Nanobody design against a response regulator receiver

The target is the response regulator receiver from Desulfurispirillum indicum: MEVEEILKNKSVLIVEDEPLTRQMLARILSFRVGEVIVAANGKEGLELFHSRNPDIILSDLEMPVMNGADMIRAIRQVSPDKPIVVITAFDDDEHLACEADCVLVKPIFKKELLGVLAAVAQKL

The starting nanobody, numbered sequentially along its chain, is: QVQLVESGGGSVQAGGSLRLSCAASGSFFLIQVMGWFRQAPGKEREGVAALITSDGRTYYADSVKGRFTVSLDNAKNTVYLQMNSLKPEDTALYYCAADEMELEDPLDPDEYDYWGQGTQVTVSA

Predicted complex (target, then binder):
């Protein structure tokens, strides 16, 4: 099944504190997914997870206010199977041990990001 | 959003030169890669040259290497394709393309989200 066909009816919550990166991810995904929801930190991300019930969560780990690891742990307490993809600058054991379904280490290619999102979406 | 406008196409005799321009408007500072593509009648669109905006790395198709040069003018948000030693086989509709994200293959047209409308280059024998 093509990546485009898998994603076109999915909603994705993007959690990213850097505004330019957040806008870039939102634009890239808006060409492919049914709905893009954005949050600037883990607290907003958790609130939108509860209120909007996105199909997929795409999050950075290194964020102020509430980091991505803490947000993911909170989500897992409520929704153990929610598809979560993490983007991080670090490949150390702490980041690799987070409770996400997939961890992407920067720099990432667009094709890799979209492929991973489609893969986790197919398990819905 | 980003919009791309190509210019500089035209007719030239074999051995001649042309310089294509691709002016980007909108949020150019978000663009990570720009590429030039071409499509001759009856053929598939193919990558010609590409440039990574952050560090200046360049990529060229084998058929144009040594003859074409891609360059960036950051002050004008414009990418150029200098085409030297033109051959009749270079005749095609040339497109500018751009993307906001790092690409696995900068010469693969299927990876680019933003496209210009194209400018015609015709090289007569």
């Amino acid at each position: 099944m093509e990546v485009e066909e898998i994603l076109k009816n999915k909603s994705v919550l993007i959690v990213e504190d850097e505004p330019l990166t957040r806008q870039m991810l939102a634009r890239i995904l808006s060409f492919r997914v049914g709905e893009v929801i954005v949050a600037a930190n883990g607290k907003e991300g958790l609130e939108l997870f509860h209120s909007r019930n996105p199909d997929i969560i795409l999050s950075d780990l290194e964020m102020p206010v509430m980091n991505g690891a803490d947000m993911i742990r909170a989500i897992r307490q409520v929704s153990p199977d929610k598809p979560i993809v993490v983007i991080t600058a670090f490949d150390d054991d702490e980041h690799l041990a987070c409770e996400a379904d997939c961890v992407l280490v920067k720099p990432i290619f667009k094709k890799e990001l979209l492929g991973v999102l489609a893969a986790v979406a197919q398990k819905l | 959003q980003v919009q791309l406008v190509e210019s500089g196409g035209g007719s030239v005799q074999a051995g001649g030169s042309l310089r294509l321009s691709c002016a980007a408007s909108g949020s150019f500072f978000l663009i990570q890669v720009m590429g030039w593509f071409r499509q001759a009648p009856g053929k598939e669109r193919e990558g010609v040259a590409a440039l990574i905006t952050s560090d200046g790395r360049t990529y060229y198709a084998d058929s144009v290497k040594g003859r074409f040069t891609v360059s960036l003018d950051n002050a004008k948000n414009t990418v150029y394709l200098q085409m030297n030693s033109l051959k009749p086989e270079d005749t095609a509709l040339y497109y500018c393309a751009a993307d906001e994200m790092e690409l696995e293959d900068p010469l693969d047209p299927d990876e680019y989200d933003y496209w210009g409308q194209g400018t015609q280059v015709t090289v007569s024998a």

All structures and binding outcomes described here are predicted by computation, and none comes from an assay.

The first variant makes the mutation D113→I in the binder's CDR3, and the predicted effect is strongly negative. D113 lies against target F31 and forms salt bridges with target R32 and K110. Isoleucine could suit the aromatic ring but cannot pair with either positive charge, which may be why the variant has no reliable binding pose. The starting design remains the template, the best design so far and the base for the next variant.

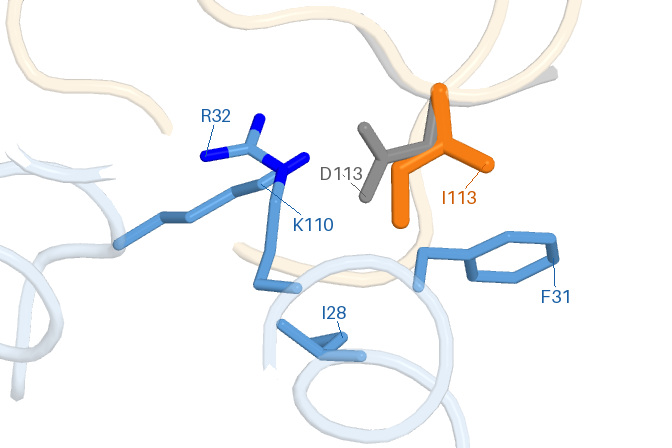
Binder mutation D113→I is shown with the old side chain in gray, the new one in orange and target I28, F31, R32 and K110 in blue. Only one of the repeated predictions is pictured each time, with dashes for its possible hydrogen bonds; the text follows the consensus of the predictions, so the two can differ.

Next comes Y112→E, also in CDR3, with a large negative predicted effect. Y112 only grazes target K110, yet with glutamate there the binder can no longer be placed with confidence. So slight a contact does not explain the loss, though the tyrosine may help hold the loop in shape.

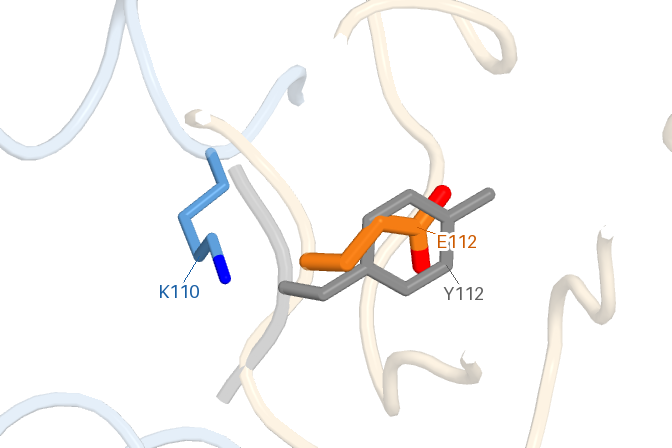
Binder mutation Y112→E is shown with target K110.

Combining E100→Y, L103→Y and Y112→E in CDR3 has a strongly negative predicted effect. In the template, binder E100 rests on target R27 and forms a salt bridge with it, while binder L103 leans on target K110. The variant has no dependable pose. Since Y112→E does similar damage alone, this says little about either new tyrosine.

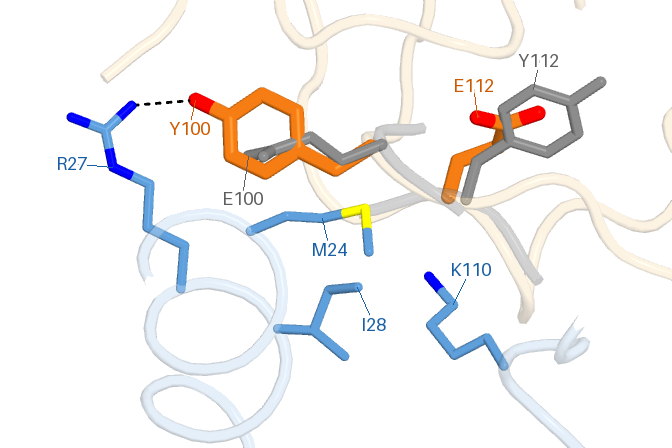
Binder mutations E100→Y and Y112→E are shown with target M24, R27, I28 and K110.

For E102→L in CDR3, the predicted effect is positive. Both residues sit against target F109 and make a backbone-to-backbone hydrogen bond with target K110, so the contacts stay the same while the side-chain chemistry changes. Leucine probably makes a better neighbour for the phenylalanine ring than a carboxylate, which is costly to shield from water. L102 enters the template.

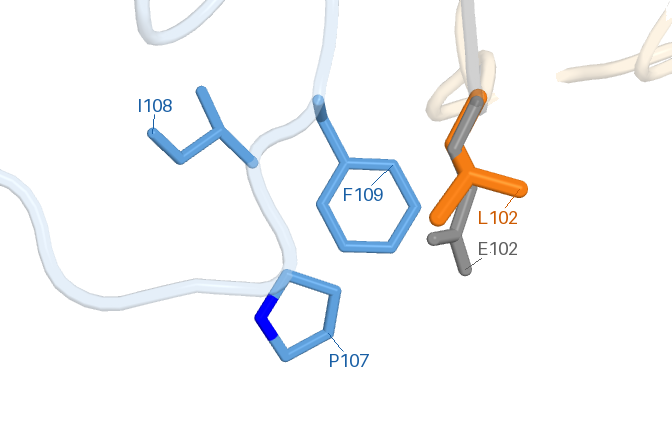
Binder mutation E102→L is shown with target P107, I108 and F109.

The CDR3 mutation D99→N has a strongly negative predicted effect. D99 forms a salt bridge with target K110, and with asparagine in its place no convincing complex emerges. The two side chains are nearly the same size and shape, so the comparison points to the negative charge as the feature that matters.

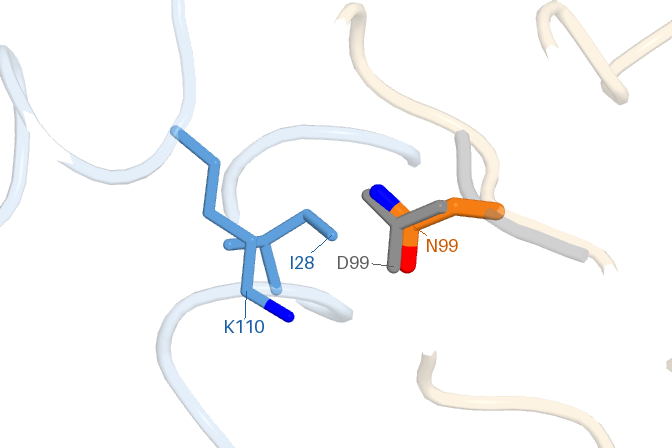
Binder mutation D99→N is shown with target I28 and K110.

When E100→W and D113→Y are made together in CDR3, the predicted effect is strongly negative. Binder E100 touches target M24 and pairs with target R27, while binder D113 pairs with target R32 and K110. Replacing both acids with bulky aromatics gives up those salt bridges and leaves the pose uncertain. Lost charge and crowding are both plausible causes, and this variant cannot separate the two mutations.

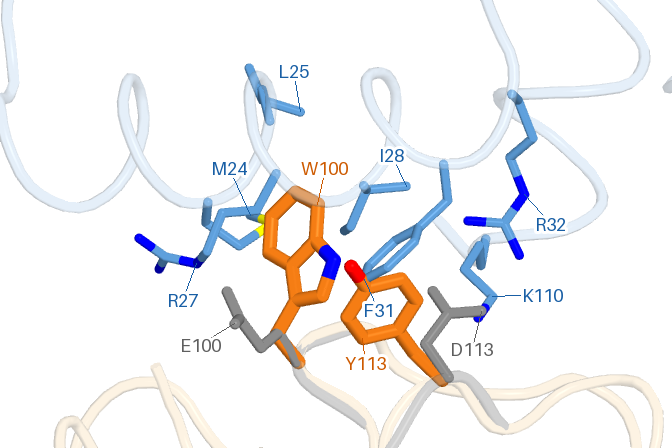
Binder mutations E100→W and D113→Y are laid onto the template's pose, with target M24, L25, R27, I28, F31, R32 and K110.

Another CDR3 pair, L103→E and Y114→S, gives a large negative predicted effect. In the template, L103 lies against target K110, and Y114 just brushes target R27 and F31. An acid near a lysine might look attractive, but the variant has no trustworthy pose. Losing either the leucine's nonpolar surface or the tyrosine's support for the loop could be responsible.

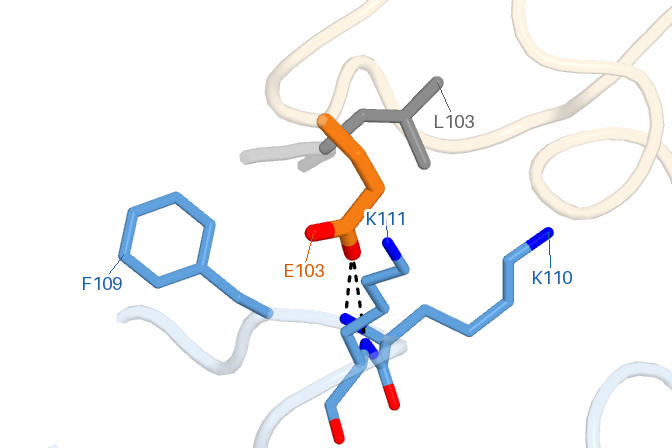
Binder mutation L103→E is shown with target F109, K110 and K111.

With D99→E, L102→Q and L103→S in CDR3, the predicted effect is negative. Binder E99 keeps the salt bridge to target K110. Binder Q102 touches target P107 and F109 but lacks the backbone hydrogen bond to K110, and binder S103 only skims target F109 where leucine rested on K110. In CDR1, binder F29 also loses its contact with target L20. The loop appears to fit less closely despite keeping its charge pair, though no single mutation can be blamed.

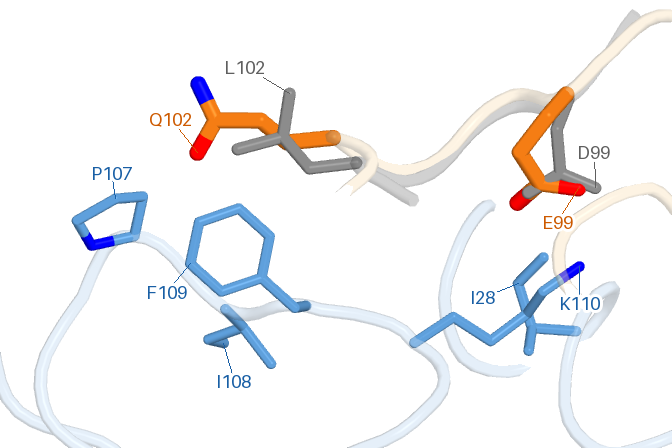
Binder mutations L102→Q and D99→E are shown with target I28, P107, I108, F109 and K110.

The CDR3 mutation E104→D has a positive predicted effect. E104 lies against target F109 and K111. Aspartate gives up the F109 contact, stays against K111 and forms hydrogen bonds to the target backbone at K110 and K111. Being one methylene shorter seems to put the same charge where the backbone can engage it. The template now carries L102 and D104.

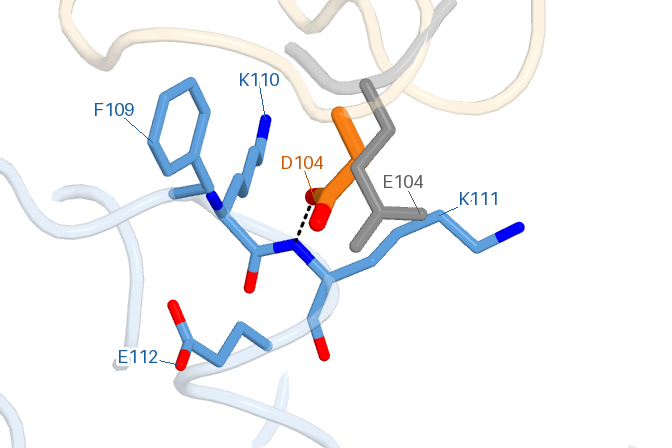
Binder mutation E104→D is shown with target F109, K110, K111 and E112.

The next variant combines L30→V in CDR1 with D99→N and L102→F in CDR3, and its predicted effect is strongly negative. In the template, binder L30 makes only glancing contact with target L20 and R27, binder D99 pairs with target K110, and binder L102 rests on target F109. The variant cannot be positioned reliably. D99→N, already damaging alone, is the likeliest cause, so the other two mutations cannot be judged here.

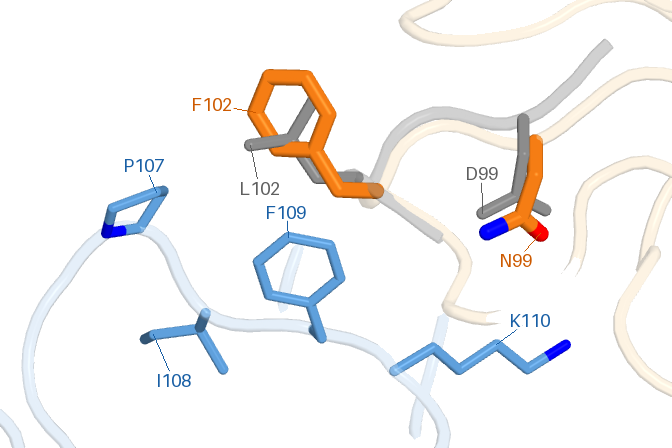
Binder mutations L102→F and D99→N are shown with target P107, I108, F109 and K110.

For E100→Q in CDR3, the predicted effect is negative. Glutamine keeps the contact with target M24 but loses the salt bridge to target R27. A new salt bridge appears between binder E111 and target K111, apparently without making up the difference. Removing this charge seems less costly than removing that of binder D99.

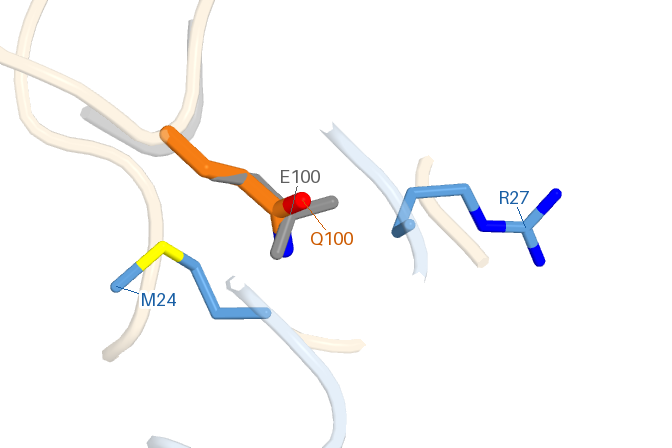
Binder mutation E100→Q is shown with target M24 and R27.

Pairing F29→V in CDR1 with E100→L in CDR3 gives a positive predicted effect. Binder V29 touches target L20, as phenylalanine did. Binder L100 trades the contact with target M24 and the salt bridge for packing against target R27 and I28. Target R27 also gains a hydrogen bond from binder S27 and a contact from binder L30. Further along, target K111 gains a salt bridge with binder E111, while losing one with binder D108 and its backbone hydrogen bond with binder D104. Nonpolar packing may repay the lost charge in a way that glutamine could not, but neither mutation is tested alone. Both join the template.

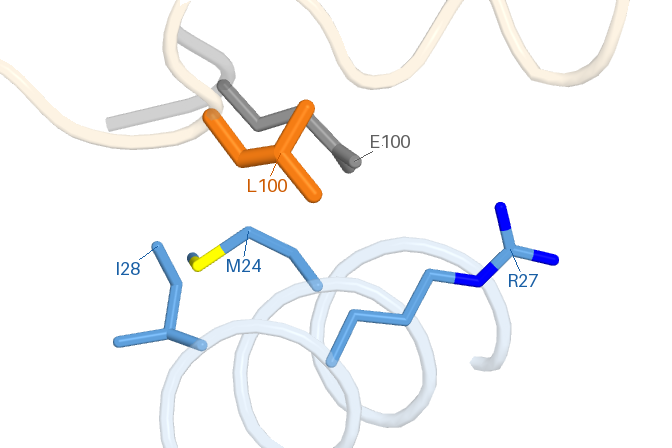
Binder mutation E100→L is shown with target M24, R27 and I28.

With M34→V in CDR1 and P106→D in CDR3, the predicted effect is roughly neutral. Neither position holds a lasting contact with the target before or after, which fits the lack of change. The mutations are not carried forward.

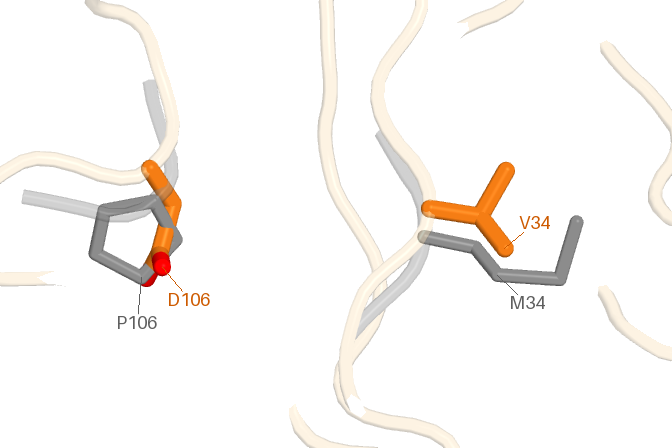
Binder mutations M34→V and P106→D are shown, with no target residue near enough to draw.

A variant with L102→F, D108→E and E111→Y in CDR3 has a negative predicted effect. Binder F102 keeps leucine's contacts with target P107 and F109 and the backbone hydrogen bond to target K110. Binder E108 loses aspartate's faint contact with target K111. Binder Y111 retains a backbone hydrogen bond to target K110 and lies against target K110, K111 and L114, but cannot form the salt bridge to K111. Binder D104 meanwhile gains contact with target F109 and hydrogen bonds to the target backbone at K111 and E112. The lost charge pair may outweigh these additions, although the three mutations are not separated.

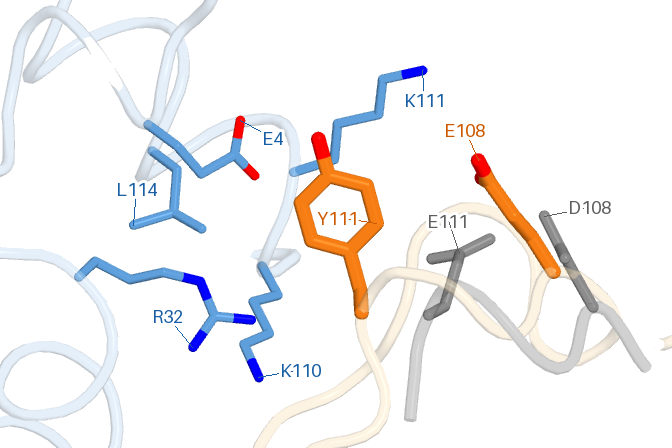
Binder mutations E111→Y and D108→E are shown with target E4, R32, K110, K111 and L114.

For Q32→H in CDR1, T53→I in CDR2 and P106→D in CDR3 together, the predicted effect is positive. None of these binder positions touches the target consistently, before or after, so the contacts do not explain the gain. P106→D also appeared in the neutral pair, but no variant isolates any of the three. All are carried into the template.

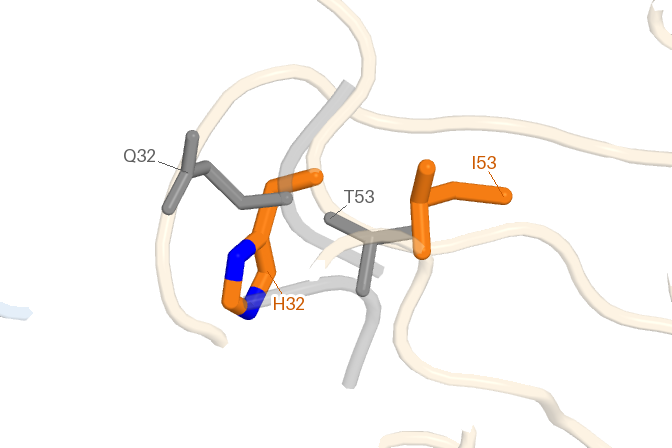
Binder mutations Q32→H and T53→I are shown, with no target residue near enough to draw.

The CDR3 mutation D113→Y has a strongly negative predicted effect. Tyrosine could in principle stack on target F31, but it cannot replace aspartate's salt bridges to target R32 and K110, and no credible pose remains. As with isoleucine, the missing charge is the likely cause. This mutation could also be enough to account for the earlier loss alongside E100→W.

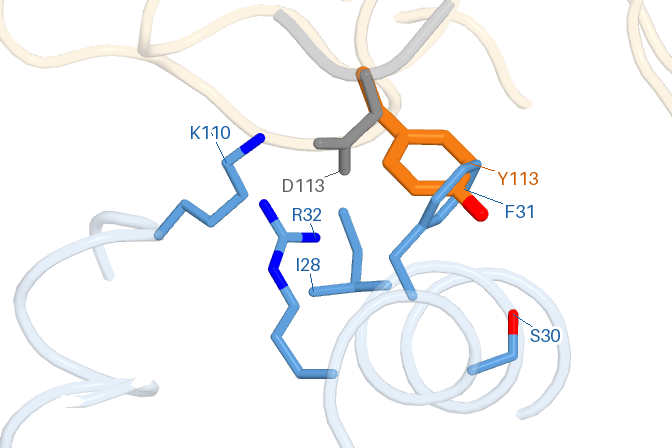
Binder mutation D113→Y is laid onto the template's pose, with target I28, S30, F31, R32 and K110.

The best design overall carries F29→V, Q32→H, T53→I, E100→L, E102→L, E104→D and P106→D. Their combined predicted effect relative to the start is strongly positive, and the interface is modelled with confidence.

Its sequence is: QVQLVESGGGSVQAGGSLRLSCAASGSFVLIHVMGWFRQAPGKEREGVAALIISDGRTYYADSVKGRFTVSLDNAKNTVYLQMNSLKPEDTALYYCAADLMLLDDDLDPDEYDYWGQGTQVTVSA

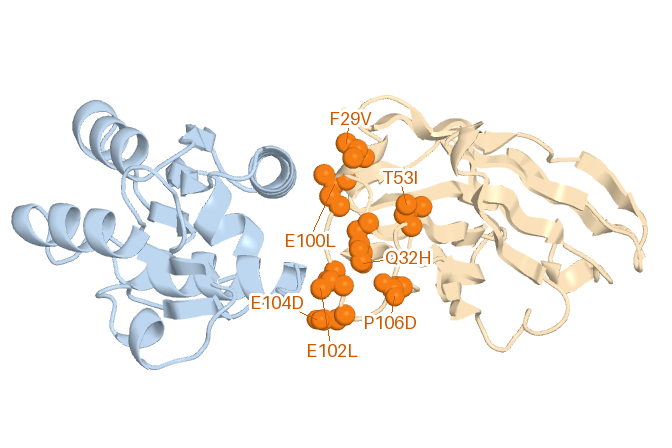
The whole final complex is shown with the target in pale blue, the binder in pale orange and the side chains that differ from the start as orange spheres.

The predictions favor a binder whose CDR3 sets acidic residues around a nonpolar core. The clearest requirements are binder D99, paired with target K110, and binder D113, paired with target R32 and K110. Every variant that removes either charge is predicted to bind far worse. Binder E111, paired with target K111, also looks worth keeping, on weaker evidence, and aspartate is preferred to glutamate at binder position 104.

In the core, the predictions favor leucine at binder position 102, against target P107 and F109, with its backbone hydrogen-bonded to target K110. Binder L100, against target R27 and I28, is favored in combination with binder V29. Binder M101, never varied, reaches target M24, I28, I108, K110 and L113, while binder L103 and Y114 rest on target K110 and F31 respectively. CDR1 adds S27, V29 and L30 along the target helix bearing L20, Q23 and R27. The changes to avoid in the binder are uncharged residues at 99 or 113, glutamine at 100, and glutamate in place of Y112, despite that residue's slight contact. Aromatics at 100 or 102 and polar replacements for L103 or Y114 also fare poorly, but only combined variants test them.